Side chains at the interface of a minibinder and a Pseudomonas regulator

A tryptophan sits at the centre of this site, on a helix of an AraC family transcriptional regulator from Pseudomonas. Facing it is an 88-residue minibinder. Every structure and outcome here is a model's prediction, not an experimental result.

Target sequence: MSDVDAVKTFKSSRGGGNPPPIVIVAPGSGAEQIMTIADPFTRLASSYERDRLSYWQERKAKEVMMEHLNCGIRISVVAKECFLSRSHFSRAFKKATGHSPRDWFQLARLTRAKELLEQTDFSISRVGLECGFADQPHFTKIFSRHFGMPPRKWRVKDVVVN

Starting binder: GPEEKFVVNAKNTDKLIRTVKELVDDDEEFHEIIDLAFQVLDEGKDTPRPGITIIRFPDRTIIEKRLKSGSTISVTITSDGKVIIIKR

Folding the sequences together gives this model.
């Protein structure tokens, strides 16, 4: 059975607290096509450098972290899922994403909280708990520092004025 | 040797990664195969690589490589969410 034509078509740092916002969208969620006629040996070497996350490692790390936003996860456990030590993973993850794993995780929590505020009628307290914050005052403080306004104000602001 | 066949749900990425890791001893070959499998799963990110054959059908994509050990591994990703891994 010859099926060569059977393809469906086409088709920042620091630690500690207030990293820049990120979109909770995995890298590669866009339809970006990788170049078709690159030197294959150059591409192979780039995809296996030891101090970089491979495509699957970055995808897996983000998946595991996203699955644990509400309960938390130790970075050493995320690193183990990528077959890396914690220190190696942290360096490679920051190189790949621009954020330490801890900073990335907190940004993911804040981005999820923003989405819940916009898309649901959950109480502010419930939004904080769903995103893994210990209590509403702590959630409000961290959210306000990052987005420039408290969660309640964010929910009622006029987003269509833009 | 004898053919080893595994069927994994594509959403079980943990089992997919560990299954291929058990079948491919060389780290570089392991990373190549798994990167391509995830790029295919994420749609449209399957760039040809030396020594790796990619065959696309309407309902599946097959990634095949002759390993340095002499064995051949194939990873088939179906449109219904299965990943079939065969080493022969």
């Amino acid at each position: 059975m010859s099926d060569v034509d059977a393809v469906k078509t086409f088709k920042s740092s620091r630690g500690g607290g207030n990293p820049p916002p990120i979109v909770i969208v995995a890298p590669g969620s866009g339809a970006e096509q990788i170049m078709t006629i690159a030197d294959p040996f150059t591409r192979l070497a780039s995809s296996y450098e030891r101090d970089r996350l491979s495509y699957w490692q970055e995808r897996k790390a983000k998946e595991v972290m996203m699955e644990h936003l509400n309960c938390g996860i130790r970075i050493s456990v995320v690193a183990k899922e990528c077959f890396l030590s914690r220190s190696h993973f942290s360096r490679a993850f920051k190189k790949a994403t621009g954020h330490s794993p801890r900073d990335w995780f907190q940004l993911a929590r804040l981005t999820r909280a923003k989405e819940l505020l916009e898309q649901t009628d959950f109480s502010i307290s419930r939004v904080g708990l769903e995103c893994g914050f210990a209590d509403q005052p702590h959630f409000t403080k961290i959210f306000s520092r990052h987005f420039g306004m408290p969660p309640r104000k964010w929910r009622v602001k006029d987003v269509v004025v833009n | 040797g004898p053919e080893e066949k595994f069927v994994v749900n594509a959403k079980n990425t943990d089992k997919l990664i560990r299954t291929v890791k058990e079948l491919v001893d060389d780290d570089e070959e392991f990373h190549e195969i798994i990167d391509l499998a995830f790029q295919v799963l994420d749609e449209g990110k399957d760039t040809p690589r030396p020594g790796i054959t990619i065959i696309r059908f309407p309902d599946r994509t097959i990634i095949e490589k002759r390993l340095k050990s002499g064995s051949t591994i194939s990873v088939t990703i179906t449109s219904d969410g299965k990943v079939i891994i065969i080493k022969r």

The binder surrounds that tryptophan, W56, with I17 from its first helix and F30, H31, I34 and F38 from its second. Binder D35, Q39 and D42 line up along the target's neighbouring Y55. Each trial makes substitutions in the current lead, initially this design, and is judged against it.

Trial 1, D to W at position 42 with G to Q at 44, appears strongly detrimental to predicted binding. In the second helix, D42 hydrogen-bonds to target Y55 and forms a salt bridge with target R59, while loop residue G44 has no steady contact. The variant cannot be placed confidently. Losing the charge pair is a plausible cause, though the loop may also need glycine's flexibility.

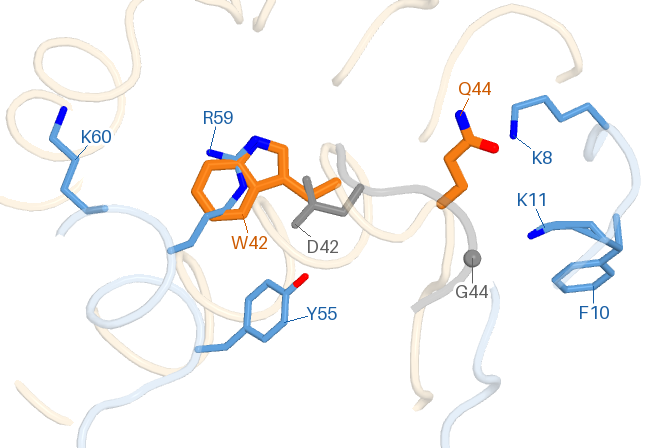
D to W at 42 and G to Q at 44, overlaid on the earlier pose near target Y55, R59 and K60, with old side chains gray, new ones orange and target residues blue. Here and below, any dashes link polar atoms that lie close in one sampled model; only those that persist from model to model count as bonds in the text.

With F to Y at position 38 and P to K at 58, trial 2 is predicted to bind worse. F38 lies against target Y55, W56 and R59, whereas P58 makes no lasting contact. No reliable pose emerges, perhaps because the added hydroxyl is hard to bury among those side chains.

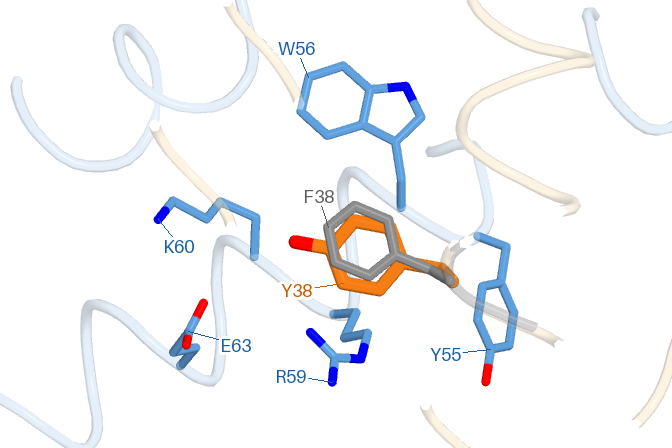
F to Y at 38, overlaid near target Y55, W56 and R59.

Trial 3 pairs D to T at position 14 with P to K at 58; predicted affinity increases, and this becomes the current lead. In the first helix, D14 sat near the like-charged target E81. In a shifted pose, T14 hydrogen-bonds to target K60 and K58 grazes target E32. Relief of repulsion is a reasonable explanation, but neither substitution is tested alone.

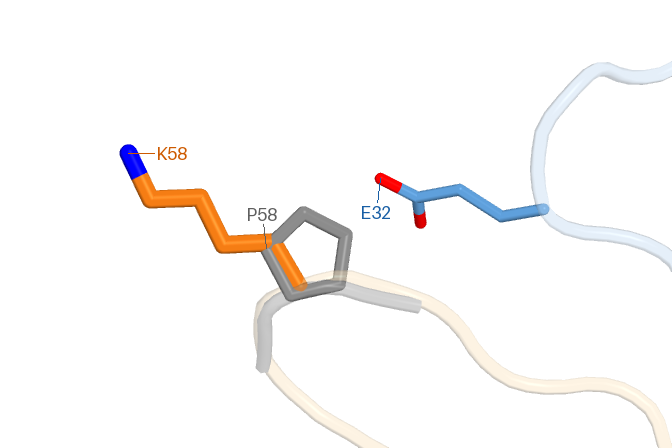
P to K at 58 beside target E32, in the new pose.

Trial 4, Q to W at position 39 with P to M at 50, looks very damaging to modelled binding. Q39 rests on target Y55, and loop residue P50 on target A38 and R43. The variant finds no convincing placement. The indole may crowd the tyrosine, or the loop may miss proline's rigidity.

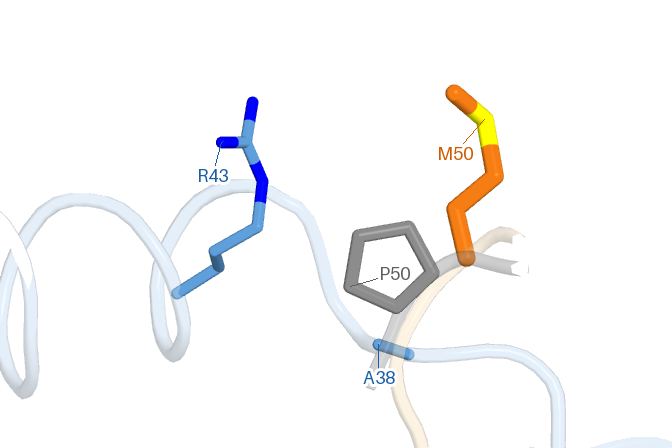
P to M at 50, overlaid near target A38 and R43.

For trial 5, I to M at position 17 and K to R at 21, computed binding is far worse. I17 fits against target W56, K60 and F83, and K21 also leans on that phenylalanine. These conservative substitutions leave no dependable pose, suggesting that the patch is sensitive to side-chain shape.

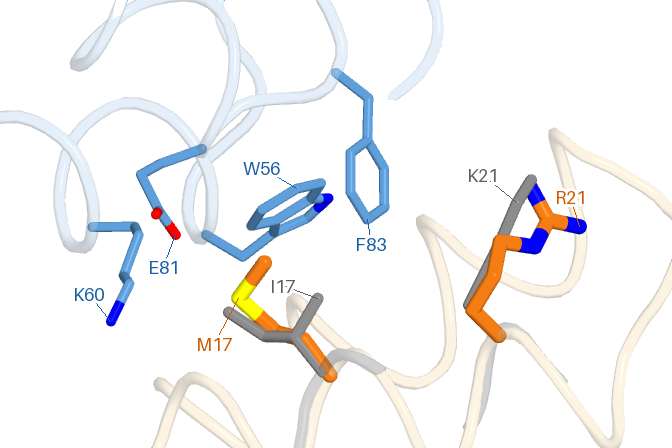
I to M at 17 and K to R at 21, overlaid near target W56, K60 and F83.

Trial 6 makes T to W at position 13 and T to D at 14; expected affinity falls sharply. Both threonines hydrogen-bond to target K60, and T13 also to target E63. The new pose is uncertain, but tryptophan probably cannot reproduce that compact network, and aspartate presumably restores the repulsion with target E81.

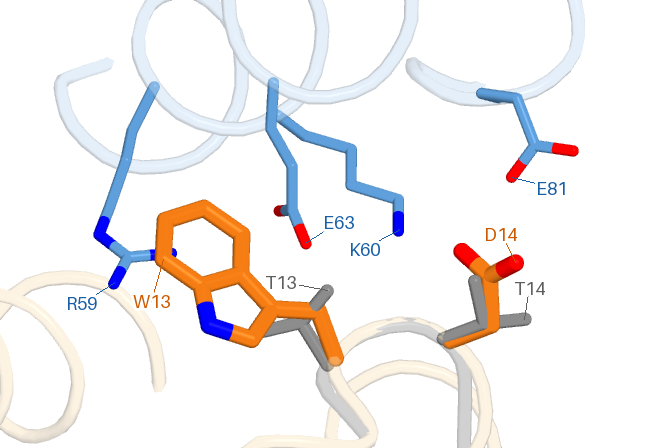
T to W at 13 and T to D at 14, overlaid near target K60, E63 and E81.

Trial 7, T to D at position 13 with I to L at 54, appears detrimental in the prediction. D13 gains a salt bridge to target R59, but gives up threonine's hydrogen bonds and approaches the acidic target E63. In the second strand, position 54 switches its backbone pairing from target I34 to M35, and its neighbours gain contacts, while binder I17 loses target K60. The gains apparently fail to cover the costs.

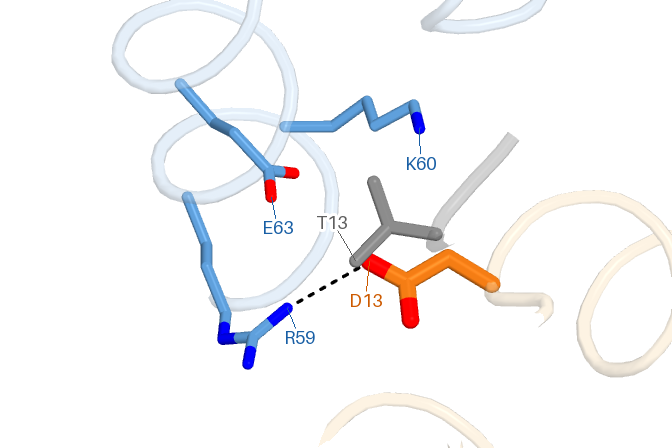
T to D at 13 with target R59, K60 and E63.

With I to V at position 17, D to N at 35 and D to A at 42, trial 8 is modelled as binding far worse. Valine shortens a side chain touching target W56, alanine cannot pair with target R59, and asparagine neutralizes the acid that engages target S54 and the backbone of Y55 and W56. Without a trustworthy pose, any of these could be responsible.

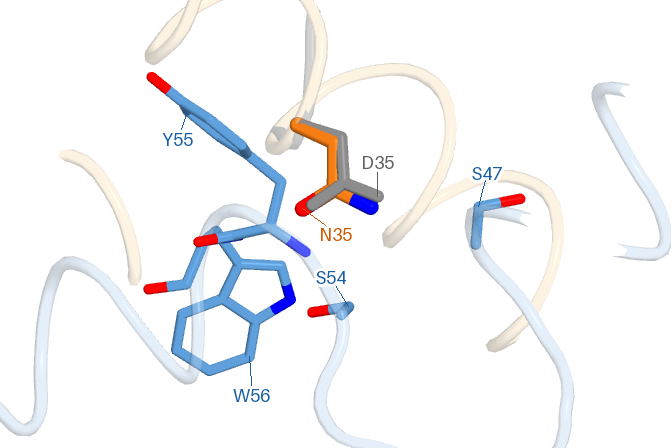
D to N at 35, overlaid near target S54, Y55 and W56.

Trial 9 introduces L to I at position 41 and F to Y at 57; computed affinity rises, and both are carried forward. Neither old residue held a steady contact. The pose shifts, I41 brushes target R59, Y57 just reaches target E32, and binder P50 leaves target A38. Such light contacts do not explain the gain.

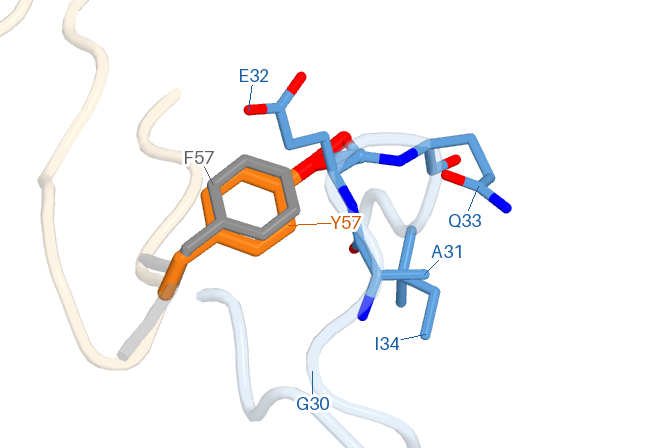
F to Y at 57 near target A31, E32 and Q33, in the new pose.

Trial 10, D to V at position 35 with P to I at 48, appears severely harmful to predicted binding. D35 hydrogen-bonds to the target backbone at Y55 and W56, which a valine side chain cannot do, and loop residue P48 rests on target I24. The variant has no well-defined placement, possibly because it leaves those backbone groups unsatisfied.

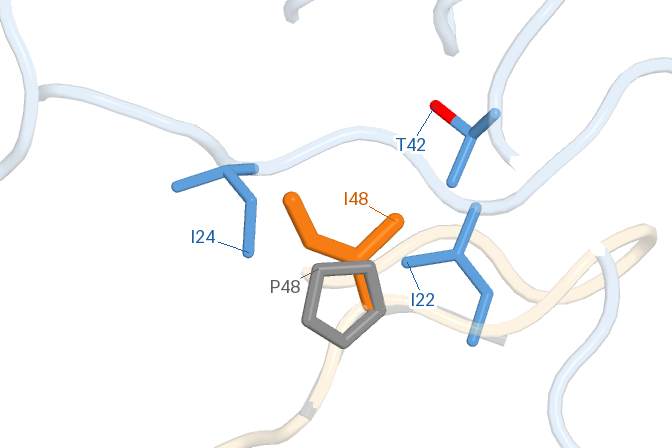
P to I at 48, overlaid near target I22, I24 and T42.

For trial 11, D to N at position 35, R to E at 49 and P to A at 50, modelled binding is much weaker. N35 keeps aspartate's backbone hydrogen bonds. As the pose shifts, the two loop residues trade glancing contact with target P21 for equally faint contact around target A38. The contacts hardly account for the drop, though neutral asparagine may make weaker bonds.

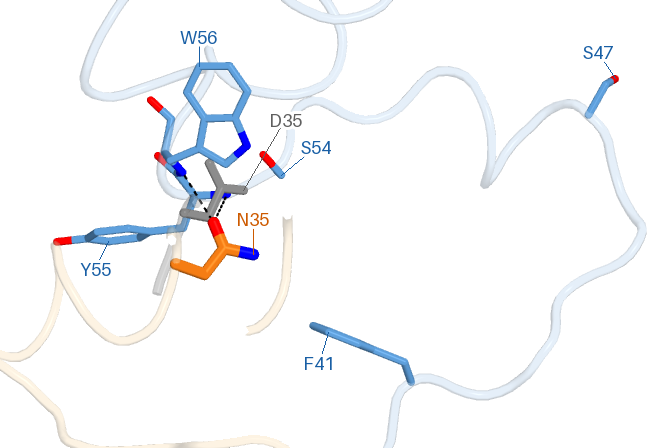
D to N at 35 with target S54, Y55 and W56.

Trial 12 combines T to R at position 13, E to M at 28 and R to Y at 60; predicted affinity drops steeply. Binder E28 only skims target Y48, and binder R60 has no regular partner. The pose is unresolved, but a long cation at 13 seems a poor replacement for a small hydroxyl beside target K60.

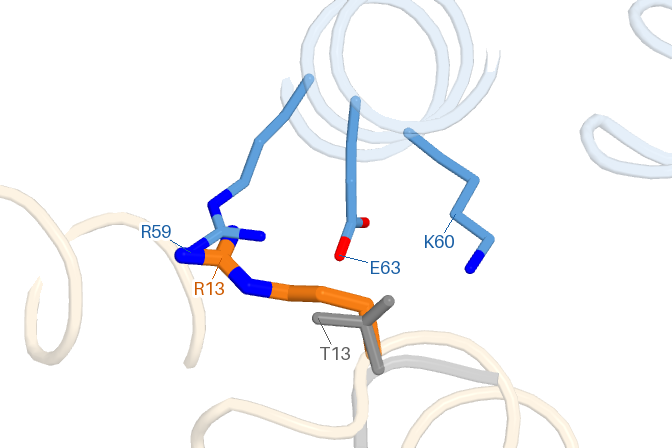
T to R at 13, overlaid near target R59, K60 and E63.

Trial 13, H to N at position 31, I to M at 34 and R to K at 49, appears beneficial to computed binding and becomes the current lead. N31 keeps the hydrogen bond to target W56 while shedding histidine's packing against target Y48, W56 and Q57. M34 still covers the tryptophan, and K49 lightly touches target T36. The pose shifts, and binder R56 gains a backbone hydrogen bond with target E32. That extra strand pairing may help, though no single substitution can be credited.

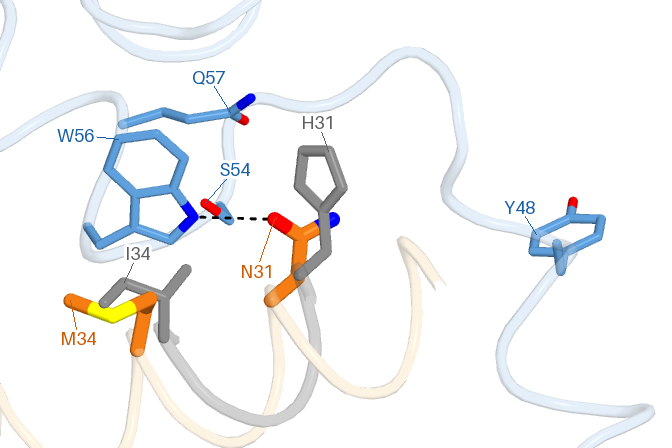
H to N at 31 and I to M at 34 with target Y48, W56 and Q57.

With T to Q at position 13 and P to F at 50, trial 14 is expected to bind far worse. Q13 hydrogen-bonds to target R59 instead of K60 and E63. Where proline touched target T42, F50 spreads over target A38, D39, P40 and R43. Broader loop packing seemingly cannot replace the threonine's bonds, and may carry its own cost.

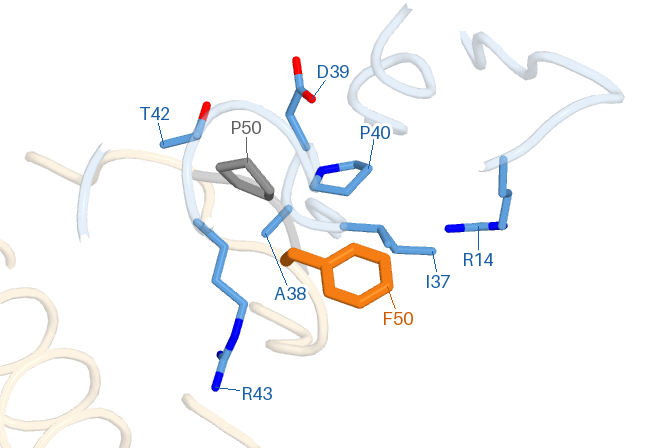
P to F at 50 with target A38, D39, P40 and R43.

Trial 15 makes D to E at position 35 and Q to R at 39; modelled affinity decreases. Both positions still lie against target Y55, and E35 bonds to its backbone, but the bonds to target S54 and the W56 backbone disappear. The extra methylene probably carries the carboxylate out of position.

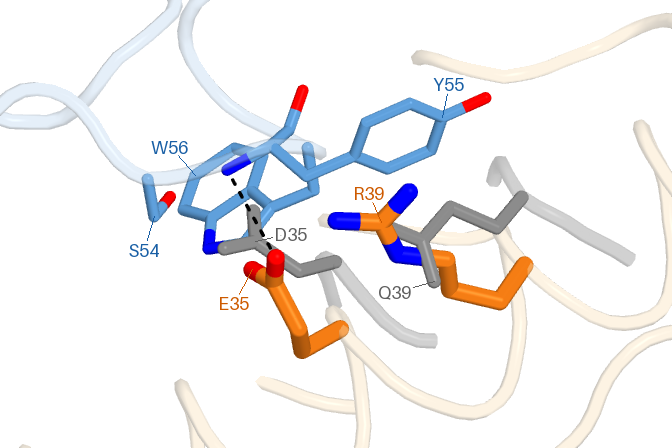
D to E at 35 and Q to R at 39 with target S54, Y55 and W56.

Trial 16, T to S at position 53 with R to Y at 56, looks unfavorable for predicted binding. T53 only grazed target T36, but R56 held target E32 through a backbone hydrogen bond, packing and a salt bridge. Neither replacement keeps a steady contact, and in the shifted pose binder Y57 leaves target A31. Losing the charge pair may loosen this strand edge.

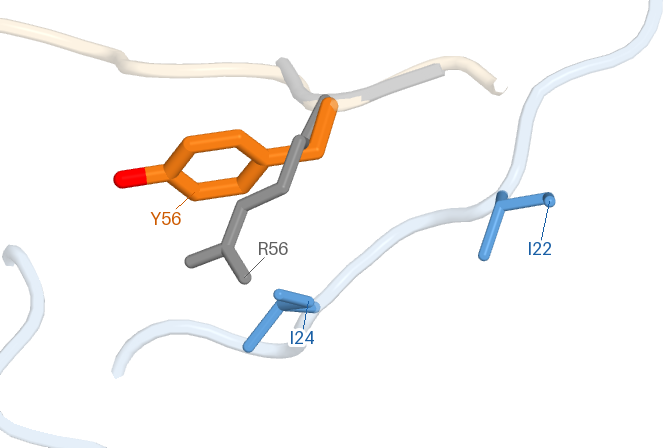
R to Y at 56 with target I22 and I24, in the new pose.

For trial 17, F to V at position 38 and K to E at 68, computed binding is far worse. V38 still meets target Y55 and R59 but no longer reaches W56, and binder T13 loses its packing on target E63. Loop position 68 has no steady contact either way, so the missing ring is the likelier cause.

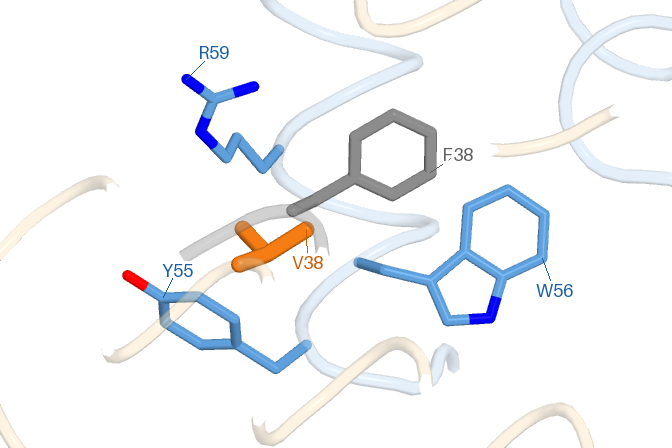
F to V at 38 with target Y55, W56 and R59.

The best design overall comes from trial 13 and is predicted to bind far better than the start, with a confidently modelled interface. It carries T14, N31, M34, I41, K49, Y57 and K58.

Final binder: GPEEKFVVNAKNTTKLIRTVKELVDDDEEFNEIMDLAFQVIDEGKDTPKPGITIIRYKDRTIIEKRLKSGSTISVTITSDGKVIIIKR

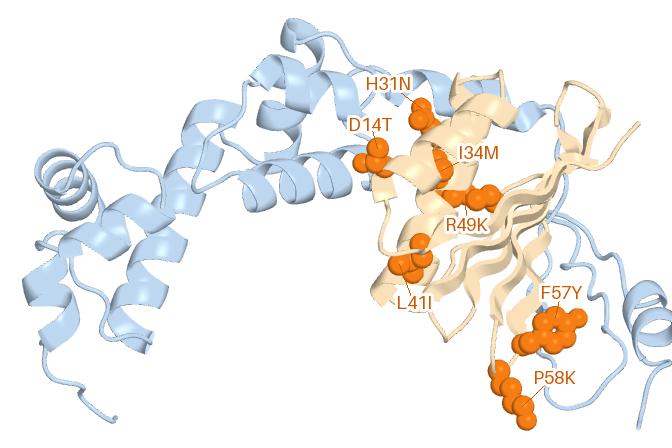
The final complex, with the target pale blue, the binder pale orange and side chains changed from the start as orange spheres.

The predictions favor a fitted hydrophobic collar around target W56, built from binder I17, F30, M34 and F38, with N31 supplying a hydrogen bond and K21 resting on target F83. Around it they favor short polar side chains: threonines at 13 and 14 for target K60 and E63, aspartate at 35 for target S54 and the adjacent backbone, and aspartate at 42 for target Y55 and R59. At the strand edge, binder I54 pairs with target I34, and arginine at 56 suits target E32.

Because the substitutions came in groups, the cautions are inferences. The predictions argue against an acid at 14, replacing T13, lengthening or neutralizing D35, shrinking or hydroxylating F38, and putting tryptophan at 39 or 42. They also favor keeping proline at 50, even when another side chain touches more of the target.